# Editing a minibinder against a bacterial DUF2848 family protein

The surface covered by this binder is a patch of strands on a bacterial DUF2848 family protein, with leucine, proline and polar side chains bordered by charged loops and helices. The 68-residue minibinder lay across it with its second and third helices. All structures and binding outcomes here were predicted by computer, and none was measured.

Target sequence: MKELRLKLLKDDVLTPLEFTVRRMVNAGYVGRDRKAVEAHIEELRREGVPPPPFVPILFPVLSNNITADHDIEVIGGKSSGEAEFVLLLDRGRIFVAVGSDHTDREIERHSIVHSKQICGNVLSTTVWDYEDLKPHWDELLLQSWVKPKGSDEEVLYQNAPLATIISAEEIREMVMSKMVDGETDGLVIFSGTVPVLTGEVIYGRYFRSELVDLRLNRKLKCGYNVVELDYLKDLEKIFE

Starting binder sequence: MTVEEIRARLRQLGEENDMGREDYLELMDQAREVLKEAEEQSDPYKVMYEIANTYTEVQARQEAEAAQ

The predicted pose of the binder on its target:
């Protein structure tokens, strides 16, 4: 169980929000265009990632993985971020953050559910109230940048309106229908991601995601360094 | 107004160093009205995606030019 110290931005006022994370769920393959989802599954299959048994799919995630830290530790050089919106549910309220489902792309080729457990689930510390976003939800822009290894230059990596993902309410209802006890208080849902602009995954040393509300002229930001653990000799022999 | 005309308008404003979020919002509102009236079988989410990418492209160019 993890305690998050967040800030709710509502009506131009920041107020403290303490949130107890009780359970976490990642959603996957949540694109609204079914043909595009099937094409994405085929792309991943060619790269050795097994297709999911169901689309869209839900994974439980270890609650200790959630973090607002500016560094995450990773194993090896083949991991990457995924920009996502994040729903935090409590007592009928929906709070919205921006985040990243940092994923080990080597383990993903063998097990999607385990690849979600190895790296951090990172989120912004500022959140919005879903009710303020509902009228223009589809227009919100989900963006990300990556710094390639050996570079200080951020490359625009993802840029898509939330119209490309199933709605926040649809994701919430789908997850609620799958909860064995029907309880959603303290539930954190990572939404799934949007396509990359580069056409390929970039293994970076820094990842930043933003959720941009052009109507209300505000942004949520989530950024972190990717720290490869390299302090042991002969690591290549271990990664066999 | 077509999607390509909207994208061209955003780029034109960018060439004049005059593209902002209000221009994007106005043009996006117009795009949504055209899509509703046309009863198109096209993918309206793809249309919104293309317009959003054009906005971000133009914004980045304006910011880079201002930094020179």
């Amino acid at each position: 169980m993890k305690e998050l110290r967040l800030k709710l931005l509502k009506d131009d006022v920041l107020t403290p929000l303490e949130f107890t994370v009780r359970r976490m769920v990642n959603a996957g393959y949540v694109g609204r265009d079914r043909k595009a989802v099937e094409a994405h599954i085929e792309e991943l299959r060619r790269e050795g990632v097994p297709p999911p048994p169901f689309v869209p799919i839900l994974f439980p995630v270890l609650s200790n993985n959630i973090t607002a830290d500016h560094d995450i530790e990773v194993i090896g050089g083949k991991s990457s971020g995924e920009a996502e919106f994040v729903l935090l549910l409590d007592r009928g309220r929906i709070f919205v953050a921006v985040g990243s489902d940092h994923t080990d792309r080597e383990i993903e080729r063998h097990s999607i559910v385990h690849s979600k457990q190895i790296c951090g689930n990172v989120l912004s510390t500022t959140v919005w109230d879903y009710e303020d976003l509902k009228p223009h939800w589809d227009e919100l822009l989900l963006q990300s940048w990556v710094k390639p290894k050996g570079s200080d230059e951020e490359v625009l990596y993802q840029n898509a309106p939330l119209a490309t993902i199933i709605s926040a309410e649809e994701i919430r209802e789908m997850v609620m229908s799958k909860m064995v006890d029907g309880e959603t208080d303290g539930l954190v849902i990572f939404s799934g991601t949007v396509p990359v602009l580069t056409g390929e995954v970039i293994y970076g040393r820094y990842f930043r995601s933003e959720l941009v509300d052009l109507r209300l002229n505000r942004k949520l930001k989530c950024g972190y360094n990717v720290v490869e653990l390299d302090y042991l000799k002969d690591l290549e022999k271990i990664f066999e | 107004m077509t999607v390509e005309e909207i994208r061209a308008r955003l780029r034109q404003l960018g060439e004049e160093n005059d593209m902002g979020r209000e221009d994007y919002l106005e043009l996006m509102d117009q795009a949504r009205e055209v899509l509703k009236e046309a009863e198109e079988q096209s993918d309206p989410y793809k249309v919104m995606y293309e317009i959003a990418n054009t906005y971000t492209e133009v914004q980045a160019r304006q910011e880079a030019e201002a930094a020179q």

Each trial made one edit to the baseline, the best design up to that point.

## Trial 1: Thr56Leu

Thr56Leu, in the binder's third helix, left computed binding about level and was not kept. Threonine had hydrogen-bonded to the target's Gln143 and Asn159. Leucine gave up those bonds and packed against Leu141 and Asn159, so nonpolar contact may have made up the loss.

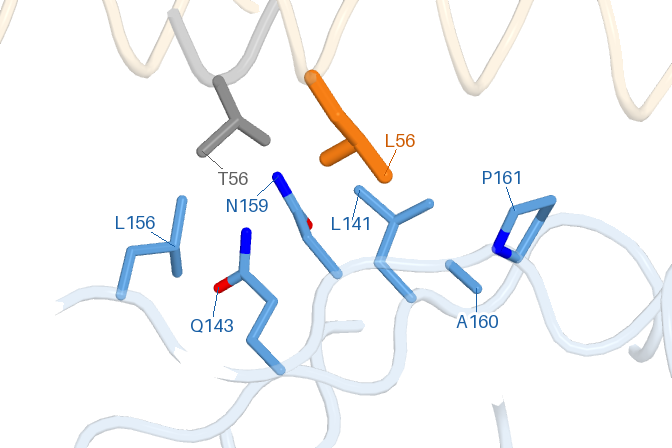
Thr56Leu near target Leu141, Gln143 and Asn159, with the old side chain gray, the new one orange and target residues blue. Here and below, any dashes link polar atoms that lie close in one sampled model; the discussion ignores those that don't recur across predictions.

## Trial 2: Asn53Met

Computed binding barely moved with Asn53Met, a turn earlier in that helix, so asparagine stayed. Its hydrogen bond to target Asn159 gave way to methionine resting on Asn159 and Leu197, apparently another even trade.

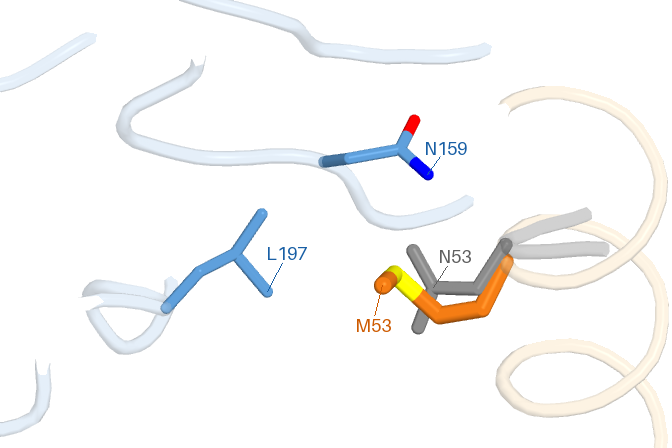
Asn53Met beside target Asn159 and Leu197.

## Trial 3: Leu25Glu

With Leu25Glu, in the second helix, computed binding went down, and the edit was dropped. Leucine had lain against target Leu214 and Arg215, whereas the variant could not be placed reliably. Despite the nearby arginine, a carboxylate probably made a poor substitute for nonpolar packing.

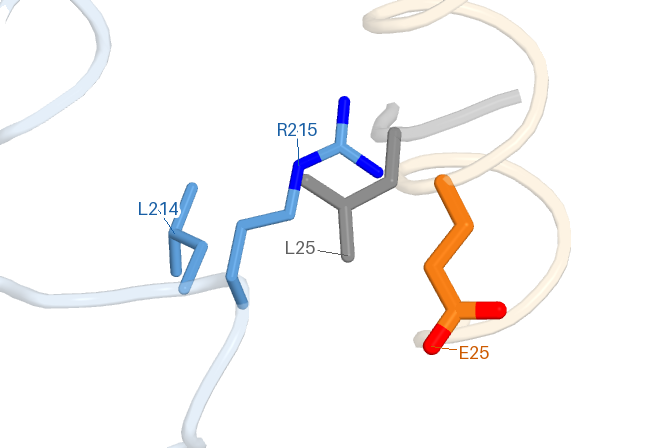
Leu25Glu on the baseline's pose, with target Leu214 and Arg215.

## Trial 4: Thr56Asp

Thr56Asp lowered computed binding and was discarded. No dependable binding arrangement emerged to replace threonine's bonds with target Gln143 and Asn159. Since leucine had been tolerated, the likelier problem was the cost of stripping water from a charged group near target Leu141.

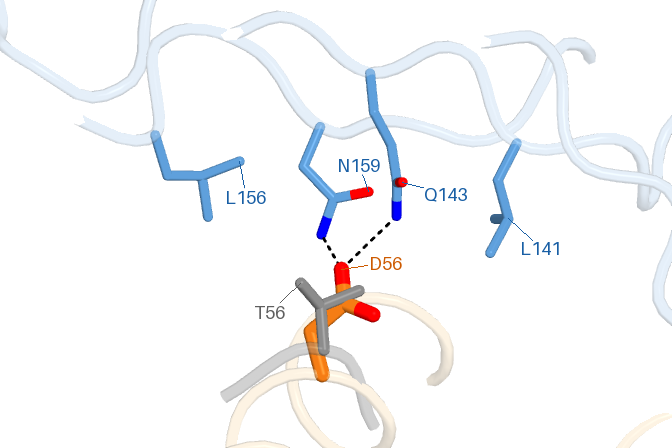
Thr56Asp among target Leu141, Gln143, Leu156 and Asn159.

## Trial 5: Arg21Asn

Arg21Asn, in the second helix, sent computed binding sharply up and became the baseline. Asparagine kept arginine's hydrogen bond to the backbone of target Leu214, but packed on Leu214 instead of Asn217.

Elsewhere, binder Leu25 reached target Glu139, and binder Asp29 lost its salt bridge to Arg215. The binder's Arg32 switched its salt bridge from Glu139 to Asp138 and approached the target's own Arg32. Removing a long, positive side chain near target Arg215 may have let the helix settle better.

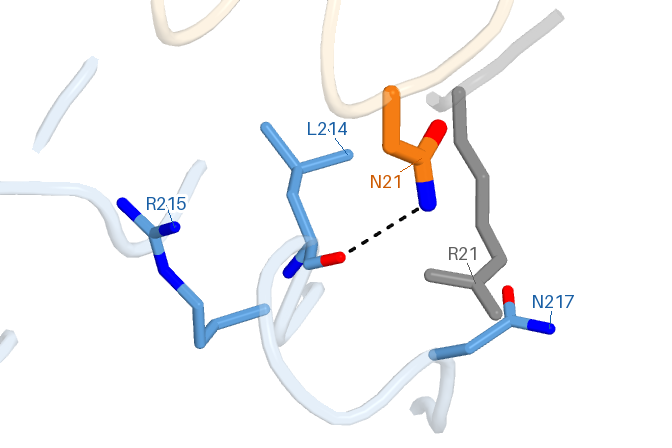
Arg21Asn with target Leu214, Arg215 and Asn217.

## Trial 6: Tyr55Phe

Computed binding went up with Tyr55Phe, in the third helix, and the edit joined the baseline. Tyrosine had touched target Leu141 and Leu214, while phenylalanine touched only Leu214.

The gains came elsewhere: binder Asn21 hydrogen-bonded to target Asn217, and binder Tyr24 packed on Glu139 and bonded to its backbone. The two Arg32 side chains also moved apart. Removing the hydroxyl perhaps allowed this adjustment.

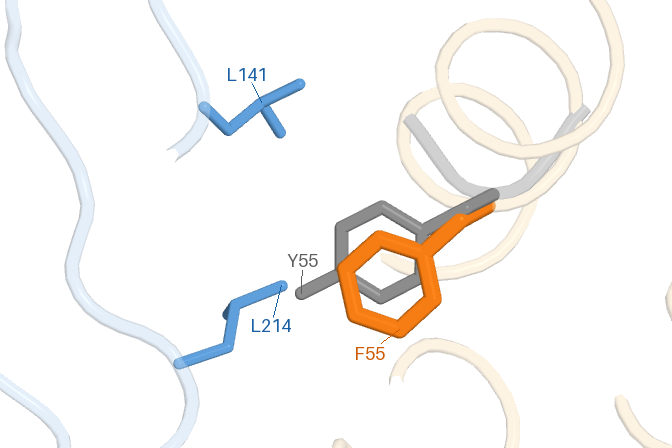
Tyr55Phe beside target Leu141 and Leu214.

## Trial 7: Phe55Glu

Phe55Glu drove computed binding far down, so phenylalanine remained. The ring had rested on target Leu214, but the glutamate variant's placement was uncertain. A negative charge against a leucine would probably lose water without gaining a partner.

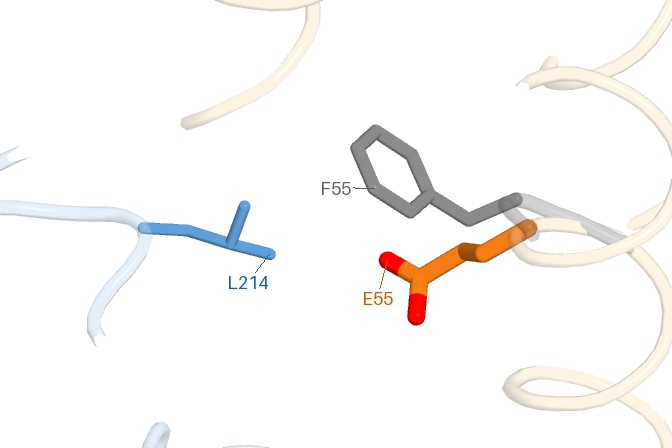
Phe55Glu on the baseline's pose, with target Leu214.

## Trial 8: Tyr45Lys

After Tyr45Lys, early in the third helix, computed binding fell steeply, and the edit was set aside. Tyrosine had covered the target's Arg32, Asp33 and Thr164. Lysine reached only Thr164, and binder Tyr24 lost its hold on Glu139. Repulsion from the target's Arg32 may have contributed.

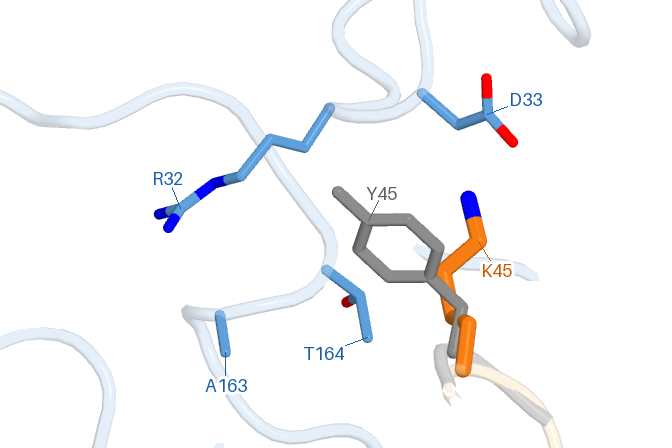
Tyr45Lys near target Arg32, Asp33, Ala163 and Thr164.

## Trial 9: Tyr45Leu

Tyr45Leu held computed binding roughly steady and was not adopted. Leucine kept the contacts with target Arg32 and Asp33 but missed Thr164, while binder Asn21 lost its bond to Asn217. Uncharged packing against that loop seemed sufficient, even without a ring.

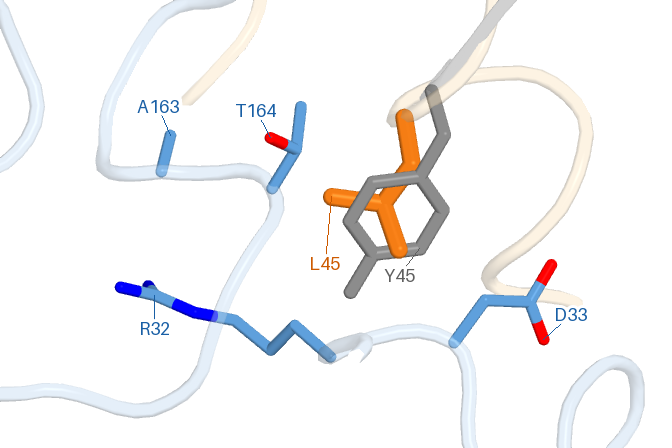
Tyr45Leu near target Arg32, Asp33, Ala163 and Thr164.

## Trial 10: Tyr24Asn

Computed binding went a long way down with Tyr24Asn, in the second helix, and tyrosine was retained. It had packed on target Glu139 and Leu214 and hydrogen-bonded to the Glu139 backbone. The variant had no trustworthy pose, and asparagine was probably too short to span those residues.

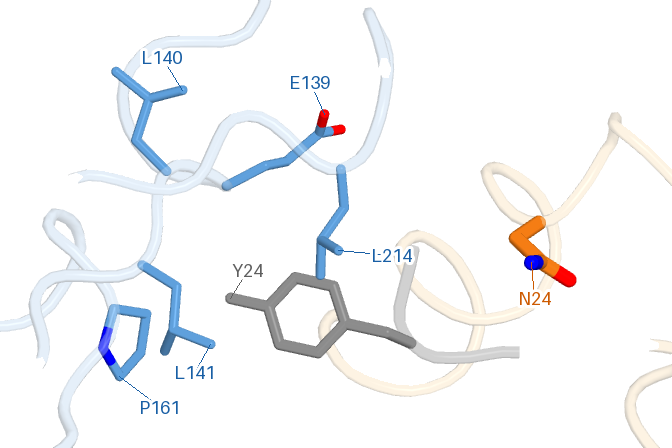
Tyr24Asn on the baseline's pose, with target Glu139, Leu141 and Leu214.

## Trial 11: Ala52Met

Ala52Met, midway along the third helix, cut computed binding heavily and was dropped. Alanine's backbone had hydrogen-bonded to target Asn159, whereas the variant's position on the target was unresolved. Methionine's long side chain may have fitted poorly where the helix ran so close to the strand.

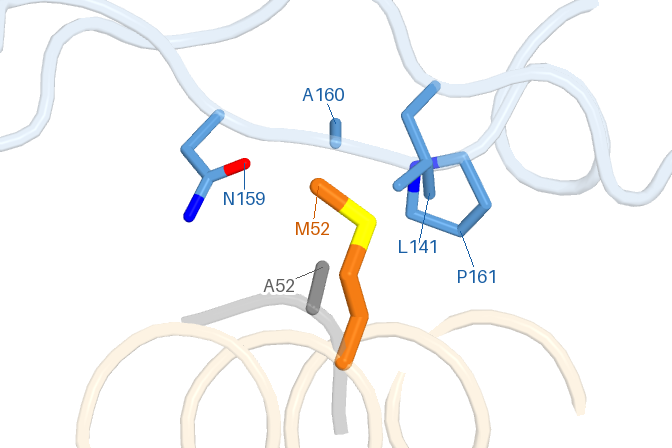
Ala52Met among target Leu141, Asn159, Ala160 and Pro161.

## Trial 12: Tyr24Val

With Tyr24Val, computed binding went far down, leaving the baseline unchanged. No convincing complex was predicted. Valine is nonpolar but, like asparagine, lacks tyrosine's reach across target Glu139 and Leu214. The ring's size, its hydrogen bond or both probably mattered.

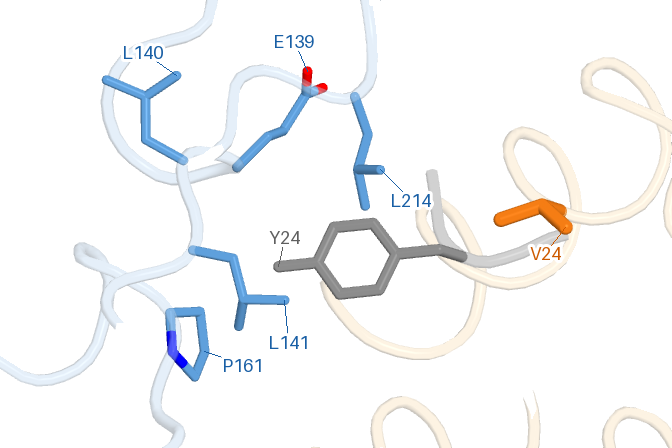
Tyr24Val on the baseline's pose, with target Glu139, Leu141 and Leu214.

## Trial 13: Asn21Pro

Asn21Pro raised computed binding and entered the baseline. Proline still packed on target Leu214 but lacked asparagine's hydrogen bonds to the Leu214 backbone and Asn217. Binder Ala52 gained contact with target Pro161 and binder Phe55 with Leu141, while binder Tyr45 left Thr164. Proline can suit the start of a helix, and its compact ring may have improved the seating.

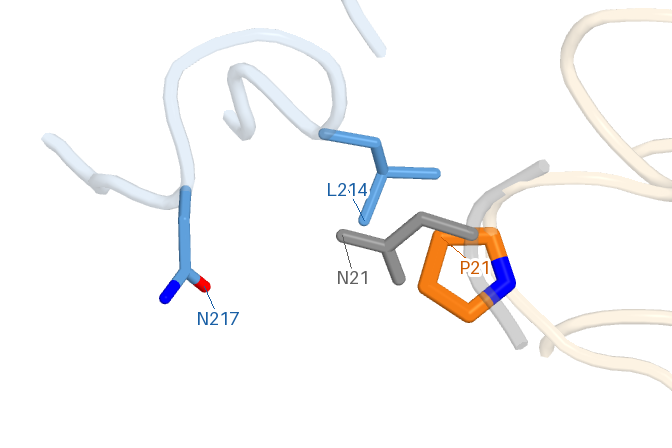
Asn21Pro beside target Leu214 and Asn217.

## Trial 14: Ala52Ile

Ala52Ile made little difference to computed binding, so alanine stayed. Isoleucine preserved the backbone bond to target Asn159 and extended packing from Pro161 to Leu141, Asn159 and Ala160, although binder Thr56 stopped packing on Asn159. Methionine's earlier result therefore probably reflected shape more than bulk alone, though the baselines differed.

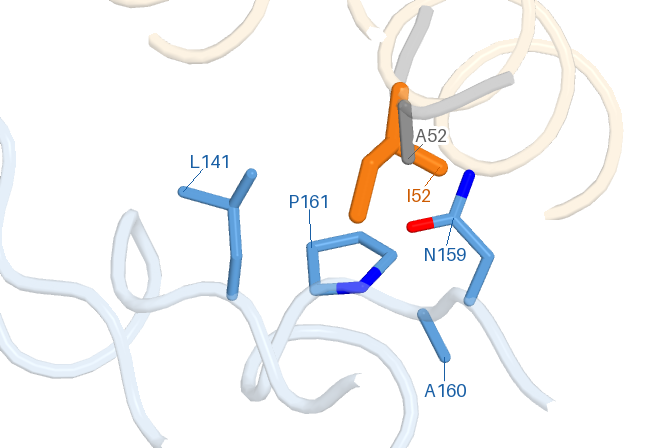
Ala52Ile among target Leu141, Asn159, Ala160 and Pro161.

## Trial 15: Leu25Met

Computed binding was essentially unchanged by Leu25Met, which was not carried forward. Methionine added target Leu214 to leucine's contacts with Glu139 and Arg215. Meanwhile binder Ala52 parted from target Pro161 and binder Phe55 from Leu141, possibly cancelling any gain.

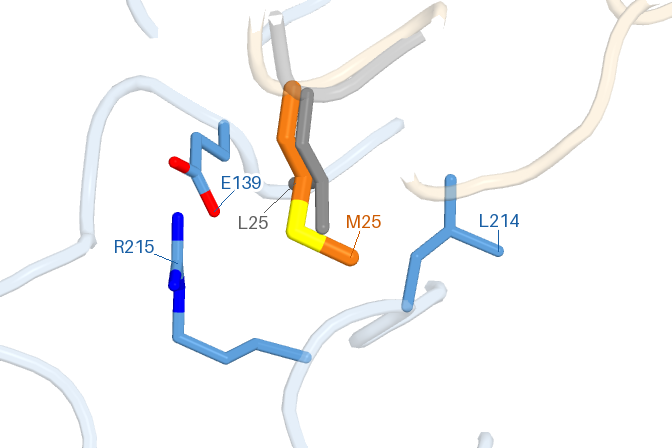
Leu25Met with target Glu139, Leu214 and Arg215.

## Trial 16: Phe55Gln

Phe55Gln left computed binding about where it was, and phenylalanine was kept. Glutamine touched target Leu214 but not Leu141, which binder Tyr24 picked up. Binder Glu40 also formed a salt bridge with target Lys35. Because glutamine resembles glutamate in shape, charge was the likely trouble in Phe55Glu.

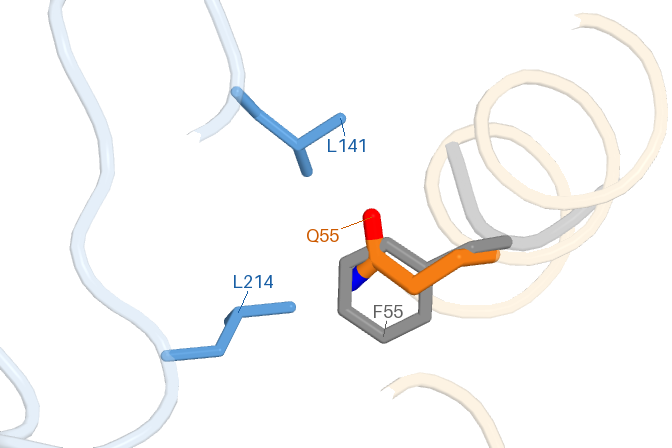
Phe55Gln beside target Leu141 and Leu214.

## The resulting design

The best design carried Arg21Pro, reached by way of asparagine, and Tyr55Phe. Its computed binding was far above the starting design's, and its interface was predicted with confidence.

Final binder sequence: MTVEEIRARLRQLGEENDMGPEDYLELMDQAREVLKEAEEQSDPYKVMYEIANTFTEVQARQEAEAAQ

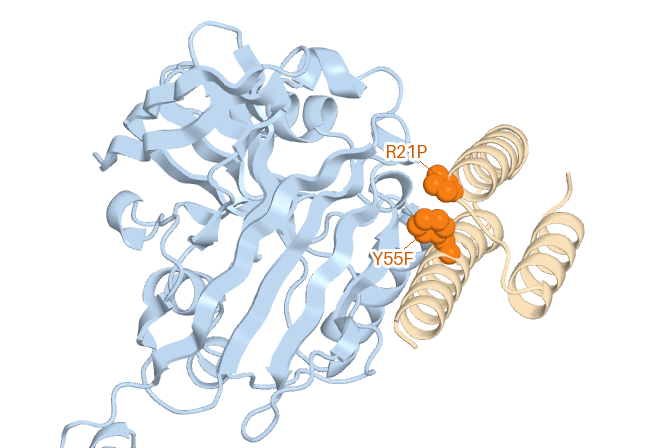
The whole final complex, with the target pale blue, the binder pale orange and side chains that differ from the start as orange spheres.

## What this target wants from a binder

The predictions favored close packing around target Leu214, which was shared by binder positions 21, 24 and 55. Position 21 did best with compact, uncharged proline, followed by asparagine and then arginine. Position 24 favored tyrosine, reaching to the backbone of target Glu139. Position 55 accepted phenylalanine or glutamine, and neighboring position 25 suited leucine or methionine.

Along the target strand from Asn159 to Pro161, the models accepted alanine or isoleucine at binder position 52. Positions 53 and 56 could offer either neutral hydrogen bonding or nonpolar packing. Position 45 suited tyrosine or leucine against target Arg32 and Asp33.

The predictions argued against shrinking binder Tyr24, placing methionine at 52, and introducing acids at 25, 55 or 56 or lysine at 45. Even beside the target's charged residues, every edit that added a charged side chain lowered computed binding.